# Tuning a nanobody against a PqqD family protein

The target is a PqqD family protein from an Acidobacteriota bacterium.

Target sequence: MMAEISVQGHGPSTRRIRQSAQVVSSQLGDAGVLVHLRTNRIFEVNATGLRIWELAGQGRTLAEMEDTLRGEFDVEPARLRTELLDLVSELSREGLLETEGEN

Starting nanobody, numbered sequentially like the target: EVQLQASGGGLVQPGGSLRLSCAASGIDSDIYSASWYRQAPGKQREVVATILRDWLKAYQDSVEGRFTISRDMAKNTVYLQMNSLKPEDTAVYFCNARLSPDDDEEYWGQGTQVTVSS

Predicted complex (target, then binder):
Amino acid sequence: MMAEISVQGHGPSTRRIRQSAQVVSSQLGDAGVLVHLRTNRIFEVNATGLRIWELAGQGRTLAEMEDTLRGEFDVEPARLRTELLDLVSELSREGLLETEGEN
Amino acid sequence: EVQLQASGGGLVQPGGSLRLSCAASGIDSDIYSASWYRQAPGKQREVVATILRDWLKAYQDSVEGRFTISRDMAKNTVYLQMNSLKPEDTAVYFCNARLSPDDDEEYWGQGTQVTVSS
């Protein structure tokens, strides 16, 4: 499975990112806990990871998520994009997020 | 040239604790992600814990609350603190690391034996 999504120079970021139906979540302060019901893995995510998880629950594209996060976090835009791509890729590798077309 | 060295295994009584270390050498960058796996005799290797930068820690449900993964960035070392050990935790433990999100290459350490027996 390709975990990386290209958002620059080659194609539009039009694919939707969504939460896996196999995952339940709860908030603990600024952080989150995700439990994958099929693998039985328990994930502790920081505030950034939790926010990305929440945005994915709203059916956003990577471009839309980047725009939203840019307004919420005081971070350099290029750094934000890199970290967003990396985190989405790793959450997908762990089965926590899915991209459109993988349903 | 990238090498991972796992250590810290041993024989311990039920309820005891061990701290495993996985030291990386031959790298120019931070560890992107690291995992501890274990393999008991006659069983498939299974992932026990994972740490991804400072964003995420993941645990198998059977060890959650008892094991803690952490890392020391200055030493390029990943740790697994194992508390309240049970005979079922007996296995060879392996560390695994990735150095970049863009590269699927994984590096593996040699195993370190953990034995929990009275």

All structures and binding changes here are a computer model's predictions, not experimental observations.

## Step 1: Tyr32Ser/Leu56Pro/Tyr59Trp

Q: In the starting binder, our first incumbent, Tyr32 rests on target Asp86 and Glu90, Leu56 on Phe43 and Val45, and Tyr59 on Glu44, with a backbone bond to Ile42. What does Tyr32Ser/Leu56Pro/Tyr59Trp do?

A: The predicted effect is strongly negative, and no reliable binding mode emerges. Proline may distort the binder's CDR2 loop where it pairs with the target's strand, but no substitution is isolated.

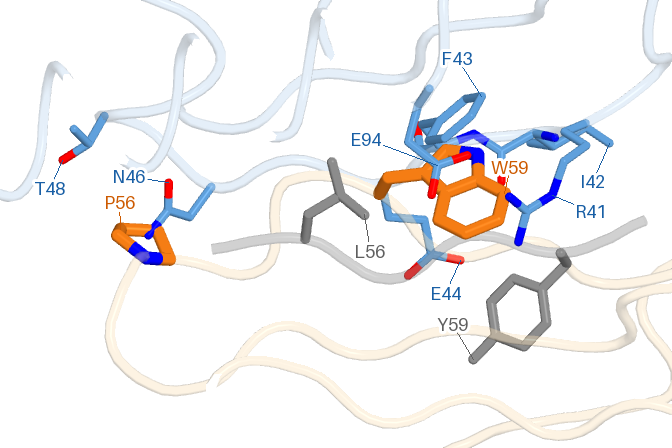
Tyr59Trp and Leu56Pro overlaid on the earlier pose near Ile42, Phe43 and Glu44, with old side chains gray, new ones orange and target residues blue. Throughout, dashed lines are the polar contacts of just the one model drawn; the text follows the consensus of the predictions, so the two can differ.

## Step 2: Tyr32Phe/Thr50Ala/Arg53Lys

Q: Binder Tyr32 meets target Asp86 and Glu90, Thr50 hydrogen-bonds to Arg41, and Arg53 grazes Glu83 and Asp86. How does Tyr32Phe/Thr50Ala/Arg53Lys fare?

A: Its predicted effect is large and negative, leaving the placement uncertain. Each substitution trims a polar group, but the blame cannot be divided.

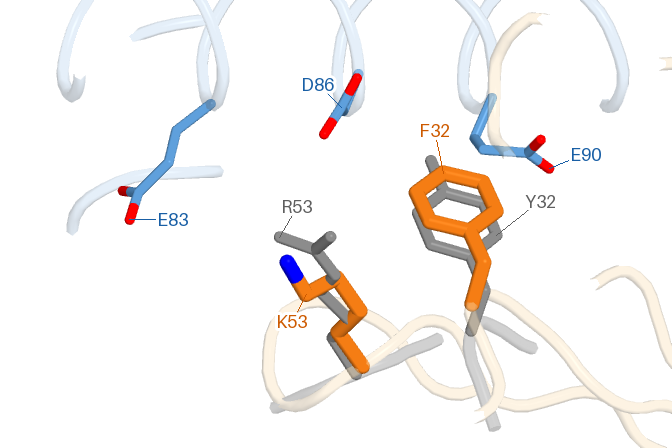
Tyr32Phe and Arg53Lys beside target Glu83, Asp86 and Glu90.

## Step 3: Tyr32Ala

Q: What if Tyr32Ala alone removes the CDR1 ring that lies against target Asp86 and Glu90?

A: The predicted effect is neutral, and the incumbent stays. Ala32 makes no lasting contact, while binder Asp54 and Arg98 lose their bonds to target Asn46 and Glu90. New packing may compensate: binder Leu52, Trp55 and Leu56 reach target Leu87, Asn46 and Leu91, respectively.

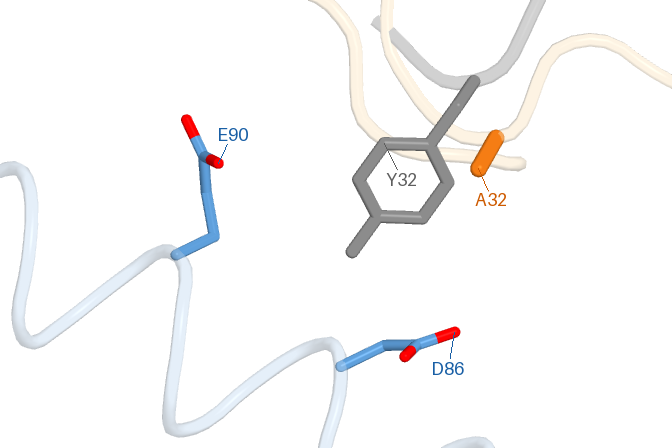
Tyr32Ala near target Asp86 and Glu90.

## Step 4: Leu56Lys

Q: Binder Leu56, in CDR2, sits against target Phe43 and Val45. What comes of Leu56Lys?

A: A strongly negative predicted effect, with no dependable pose. The likely reason is that lysine's charge must give up water to lie among hydrophobic side chains.

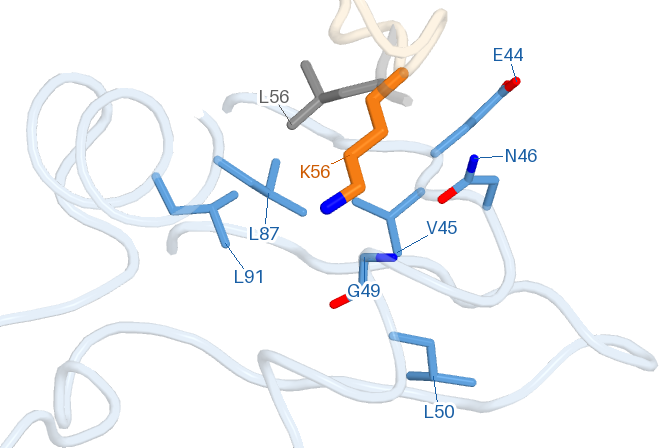
Leu56Lys overlaid on the earlier pose, near target Val45, Leu87 and Leu91.

## Step 5: Trp55Tyr/Leu56Ala/Arg98Trp

Q: Binder Trp55 bonds through its backbone to target Asn46 and covers Glu83, Asp86 and Leu87. Leu56 touches Phe43 and Val45, and Arg98 forms a salt bridge with Glu90. What about Trp55Tyr/Leu56Ala/Arg98Trp?

A: The predicted effect is heavily negative, and the complex is poorly defined. Two hydrophobic side chains shrink and a charge disappears, any of which could contribute.

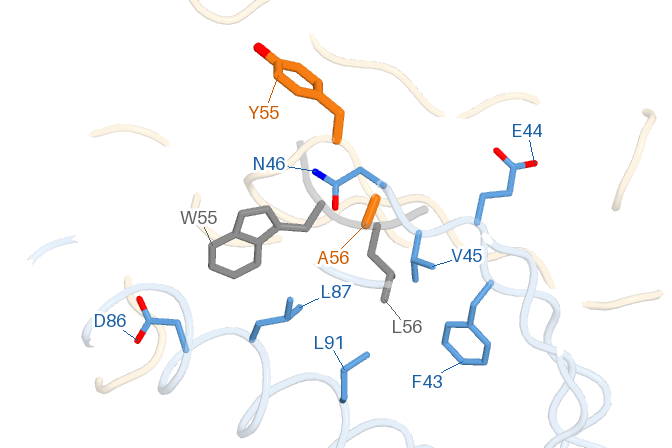
Trp55Tyr and Leu56Ala overlaid on the earlier pose, near target Phe43, Val45, Asp86 and Leu87.

## Step 6: Arg98Lys

Q: Binder Arg98, in CDR3, pairs with target Glu90 close to the like-charged Arg93. What does Arg98Lys change?

A: Although the charge is kept, the predicted effect is sharply negative, with no trustworthy pose. Lysine has less reach and fewer hydrogen-bond donors, which may matter in this particular design, but the contacts offer no firm explanation.

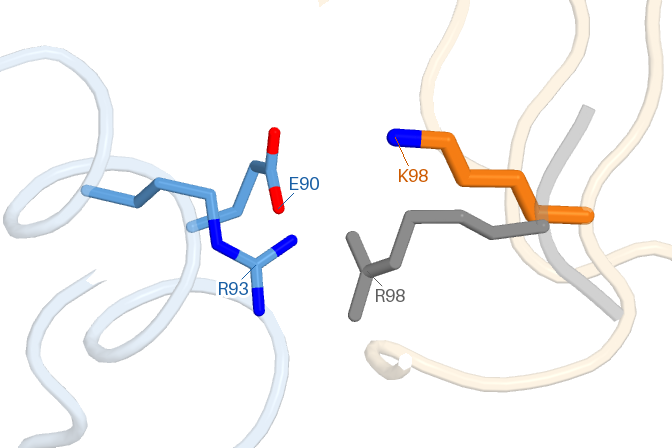
Arg98Lys beside target Glu90 and Arg93.

## Step 7: Leu56Arg

Q: How does Leu56Arg fare at the binder's contact with target Phe43 and Val45?

A: The predicted effect is negative by a wide margin, and the binder finds no settled position. Together with lysine, this suggests the hydrophobic patch resists a positive charge, even on a long side chain.

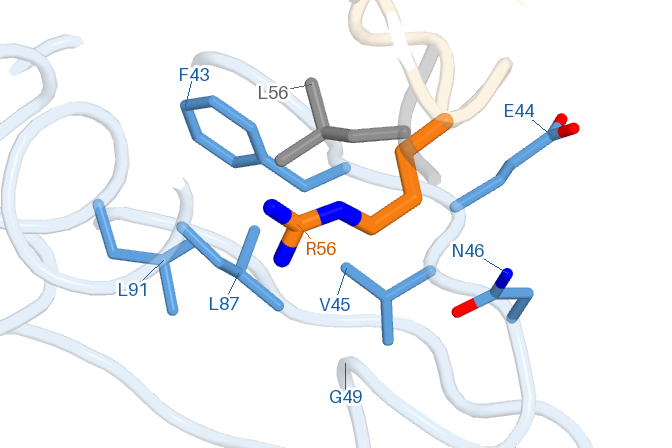
Leu56Arg overlaid on the earlier pose, near target Phe43, Val45, Leu87 and Leu91.

## Step 8: Asp54Pro

Q: Binder Asp54 has a hydrogen bond to target Asn46 involving the backbone. What follows from Asp54Pro?

A: A large negative predicted effect. Pro54 only brushes Asn46, and binder Tyr32, Asp61 and Pro101 lose contacts with target Glu90, Asn40 and Asp86, respectively. Step 3 lost the Asn46 bond harmlessly, so proline's rigid backbone is the likelier problem.

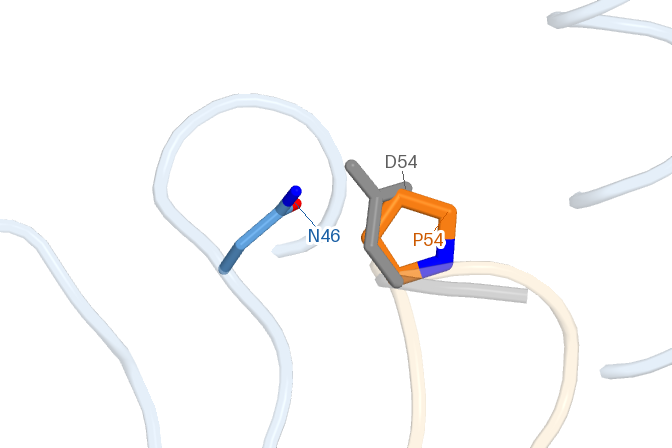
Asp54Pro next to target Asn46.

## Step 9: Arg53Tyr

Q: Binder Arg53 makes only glancing contact with target Glu83 and Asp86. What does Arg53Tyr do?

A: The predicted effect is strongly negative, and no clear pose remains. Such light contact hardly explains it, though arginine may attract these acidic residues from a distance.

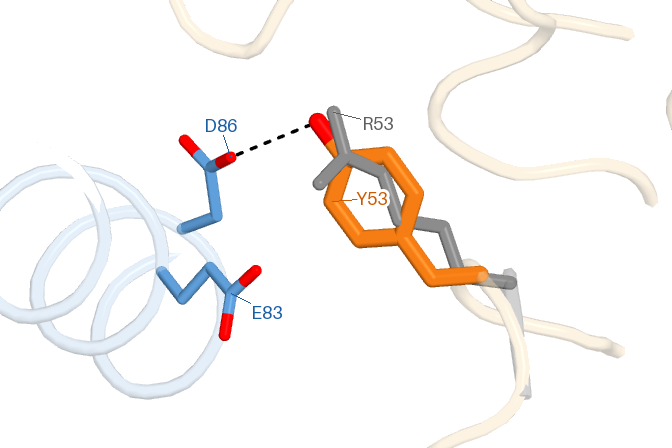
Arg53Tyr near target Glu83 and Asp86.

## Step 10: Thr50Pro/Leu52Phe/Tyr59Asp

Q: Binder Thr50 bonds to target Arg41, Leu52 touches Glu90, and Tyr59 pairs with Ile42's backbone while leaning on Glu44. What is the result of Thr50Pro/Leu52Phe/Tyr59Asp?

A: The predicted effect is severely negative, with the docking unresolved. Proline could disturb the binder's strand, phenylalanine could crowd the interface, or aspartate could repel target Glu44.

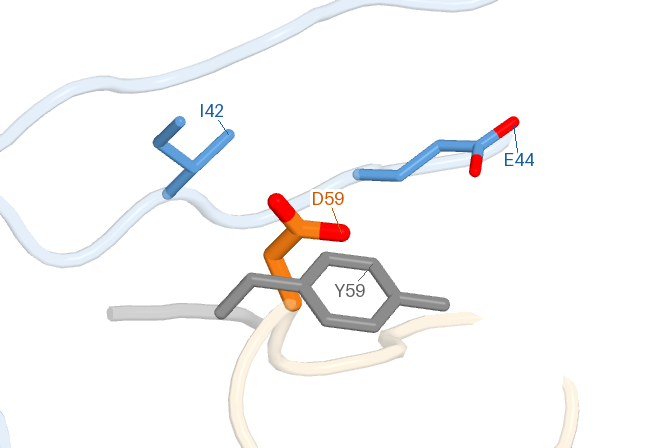
Tyr59Asp beside target Ile42 and Glu44.

## Step 11: Trp55Arg/Leu56Met/Ala58Gly

Q: Binder Trp55 spans target Asn46, Glu83, Asp86 and Leu87, Leu56 meets Phe43 and Val45, and Ala58 touches Phe43. How does Trp55Arg/Leu56Met/Ala58Gly compare?

A: The predicted effect is about nil, so the incumbent stands. Arg55 keeps the Asn46 backbone bond and the Leu87 contact, and Met56 takes over leucine's partners. Gly58 only skims the target's strand, and binder Asp54 loses its Asn46 bond. Long side chains seem workable at 55 and 56, though gains and losses may cancel.

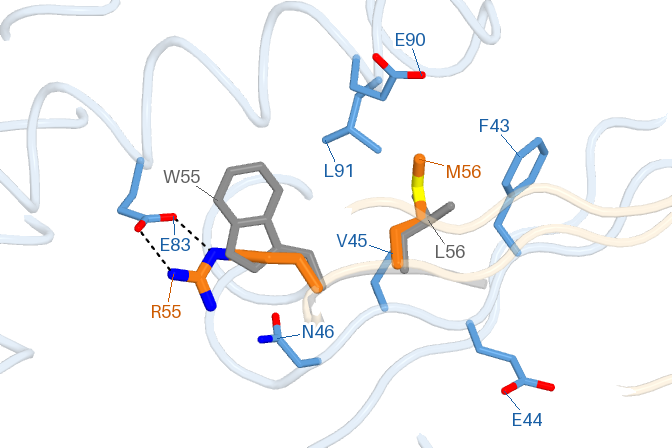
Trp55Arg and Leu56Met near target Phe43, Val45, Asn46 and Glu83.

## Step 12: Leu52Val/Leu56Met/Pro101Gly

Q: Binder Leu52 rests on target Glu90, Leu56 on Phe43 and Val45, and Pro101 on Asp86. What does Leu52Val/Leu56Met/Pro101Gly bring?

A: The predicted effect is positive, and this becomes the incumbent. Val52 still touches Glu90, Gly101 has no persistent contact, and Met56 adds target Leu91 to its partners. Flexible, uncharged methionine plausibly suits this hydrophobic patch, but the credit belongs to the set.

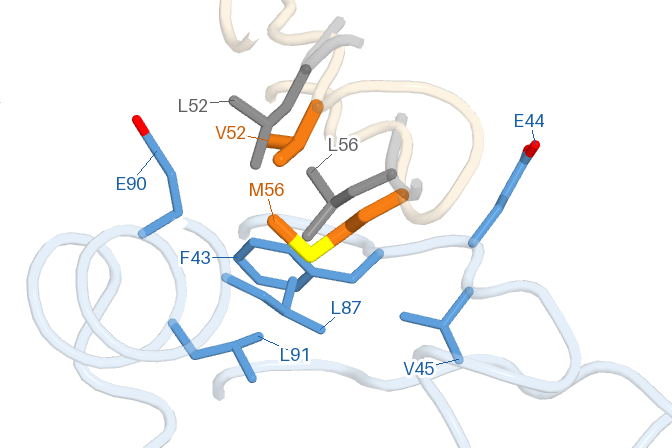
Leu56Met and Leu52Val near target Phe43, Val45, Glu90 and Leu91.

## Step 13: Ala58Met

Q: Binder Ala58 offers only a methyl group to target Phe43. What happens with Ala58Met?

A: Here the predicted effect is positive, and Met58 joins the incumbent. It lies against both Arg41 and Phe43 on the target's strand. That broader packing apparently outweighs what is lost: binder Val47 and Thr50 release Arg41, and Arg53 gives up a salt bridge to Asp86.

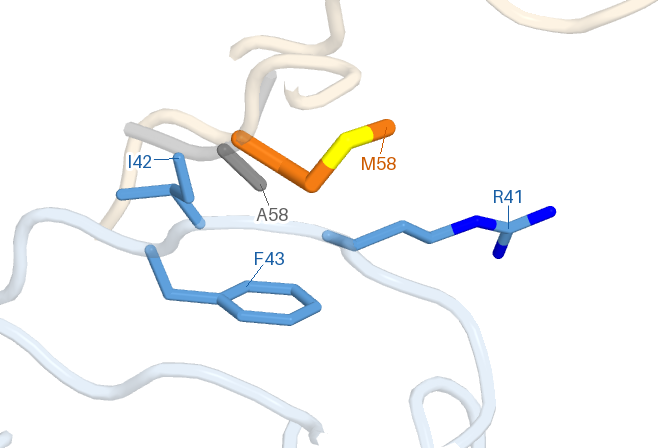
Ala58Met alongside target Arg41, Ile42 and Phe43.

## Step 14: Arg53Leu/Met58Phe/Asp103His

Q: Binder Arg53 now grazes target Asp86, Met58 covers Arg41 and Phe43, and Asp103 has no regular partner. How does Arg53Leu/Met58Phe/Asp103His do?

A: The predicted effect is strongly negative, without a credible pose. Losing Arg53 echoes step 9, but a rigid ring at 58 or the new histidine could also be responsible.

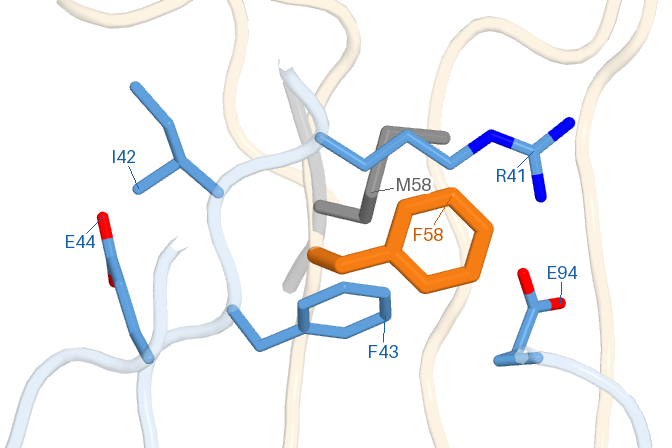
Met58Phe near target Arg41 and Phe43.

## Step 15: Tyr32Arg

Q: In the incumbent, binder Tyr32 both touches and hydrogen-bonds to target Glu90. What does Tyr32Arg do?

A: The predicted effect is negative. Yet Arg32 forms a salt bridge with Glu90 and touches Asp86, while binder Ser33 gains a bond to Glu90 and Arg53 reaches Glu83. These contacts do not explain the decline, and they show that added interactions need not improve a design.

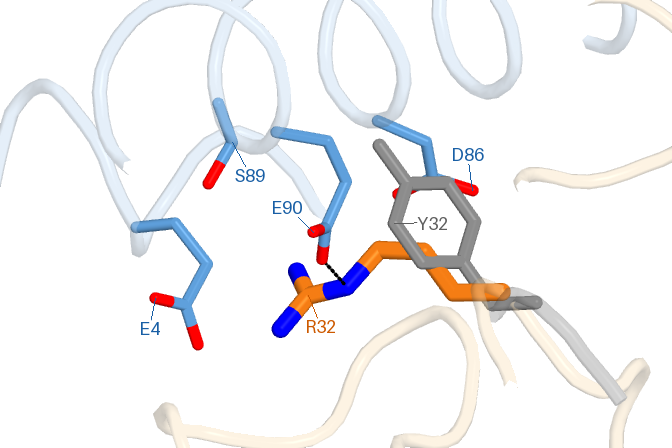
Tyr32Arg near target Asp86 and Glu90, with the old binder overlaid on the new pose.

## Step 16: Tyr32Thr/Met58Val/Tyr59Arg

Q: Binder Tyr32 bonds to target Glu90, Met58 lies over Arg41 and Phe43, and Tyr59 pairs with Ile42's backbone. What about Tyr32Thr/Met58Val/Tyr59Arg?

A: A markedly negative predicted effect follows, despite new salt bridges from binder Arg59 to target Glu44 and from Arg53 to Asp86. Thr32 trades Glu90 for Asp86, which binder Trp55 stops touching. Val58 keeps methionine's partners but may cover them less well. No single cause is isolated.

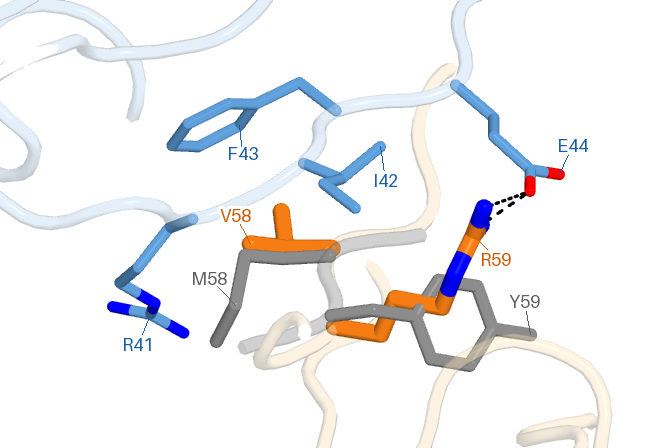
Tyr59Arg and Met58Val along target Arg41 to Glu44.

## Step 17: Asp103Arg

Q: Binder Asp103, in CDR3, makes no stable contact with the target. What does reversing its charge with Asp103Arg do?

A: The predicted effect is positive, and the substitution is carried forward. Arg103 forms a salt bridge with target Asp86. It probably helps both by removing a negative charge near an acidic helix and by adding a partner for it, without sacrificing an existing contact.

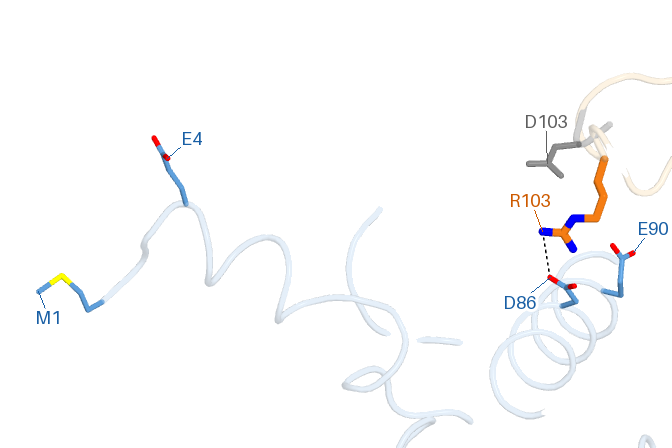
Asp103Arg near target Asp86 and Glu90.

## Step 18: Trp55Gly

Q: Binder Trp55 still bonds to target Asn46's backbone and lies across Glu83, Asp86 and Leu87. What is the effect of Trp55Gly?

A: The predicted effect is large and negative. Gly55 loses even the backbone bond, and binder Arg98 and Arg103 lose their salt bridges. Binder Tyr32 and Arg53 gain bonds to target Asp86, which do not compensate. A substantial side chain at 55, tryptophan or the arginine of step 11, probably steadies the loop against the helix.

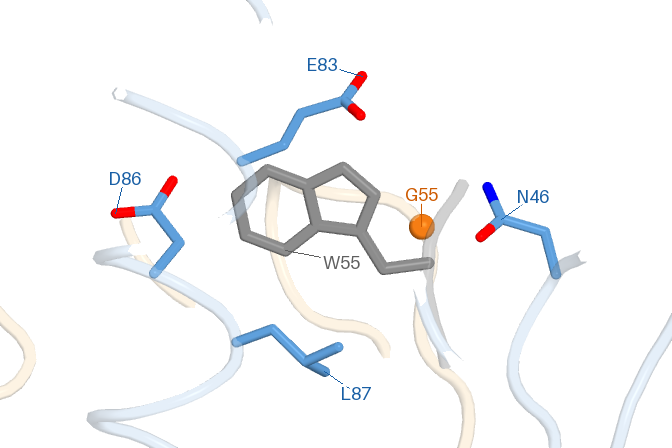
Trp55Gly near target Asn46, Glu83, Asp86 and Leu87.

## Step 19: Arg98Lys

Q: Binder Arg98 pairs with target Glu90 and now also leans on Arg93. How does Arg98Lys fare in this incumbent?

A: The predicted effect is essentially neutral, and the incumbent keeps Arg98. Lys98 has no steady partner, and binder Glu106 loses its salt bridge to target Arg93. The contrast with step 6 suggests that the substitutions adopted since then make the interface less dependent on this position.

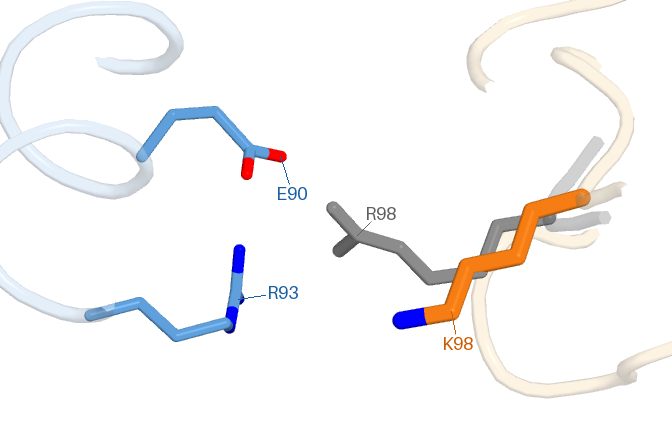
Arg98Lys near target Glu90 and Arg93.

## What this target wants

The best design comes from step 17 and carries Leu52Val/Leu56Met/Ala58Met/Pro101Gly/Asp103Arg. Its predicted binding is far better than the starting design's, and its interface is modelled with confidence.

Final sequence: EVQLQASGGGLVQPGGSLRLSCAASGIDSDIYSASWYRQAPGKQREVVATIVRDWMKMYQDSVEGRFTISRDMAKNTVYLQMNSLKPEDTAVYFCNARLSGDRDEEYWGQGTQVTVSS

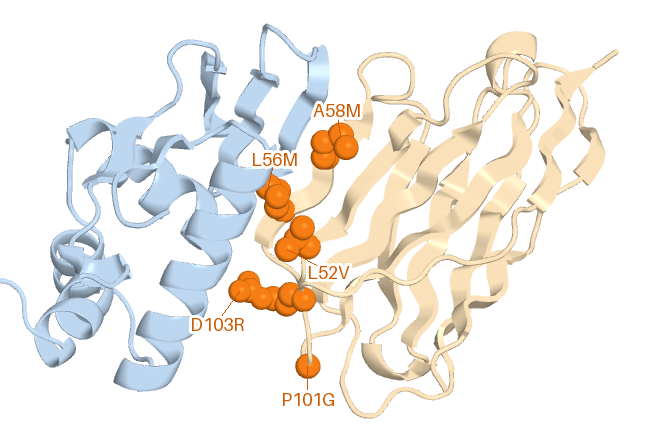
The final complex, with the target pale blue, the binder pale orange and the side chains that differ from the start as orange spheres.

The predictions favor a binder that runs along the target's strand, with backbone bonds from binder Trp55, Lys57, Tyr59 and Asp61 to target Asn46, Glu44, Ile42 and Asn40, respectively. On that scaffold, they favor a large side chain at 55 reaching target Leu87, a hydrophobic one at 56 against Phe43 and Val45, and flexible methionine at 58 over Arg41 and Phe43.

Along the target's helix, the predictions favor complementary charge in particular places: binder Arg103 opposite Asp86, and Arg53 retained nearby. Binder Arg98 with target Glu90, and binder Glu106 with target Arg93, add pairs that appear dispensable in the final design. Binder Tyr32 and Val52 also meet Glu90, and tyrosine is preferred to arginine at 32.

The predictions disfavor a positive charge at binder position 56, glycine at 55, tyrosine at 53 and proline at 54. Designs with proline at 50 or 56 also fare poorly, though only in combination with other substitutions. A new salt bridge is no guarantee of better predicted binding, and the one that accompanies a gain here comes from a position that previously had no steady contact.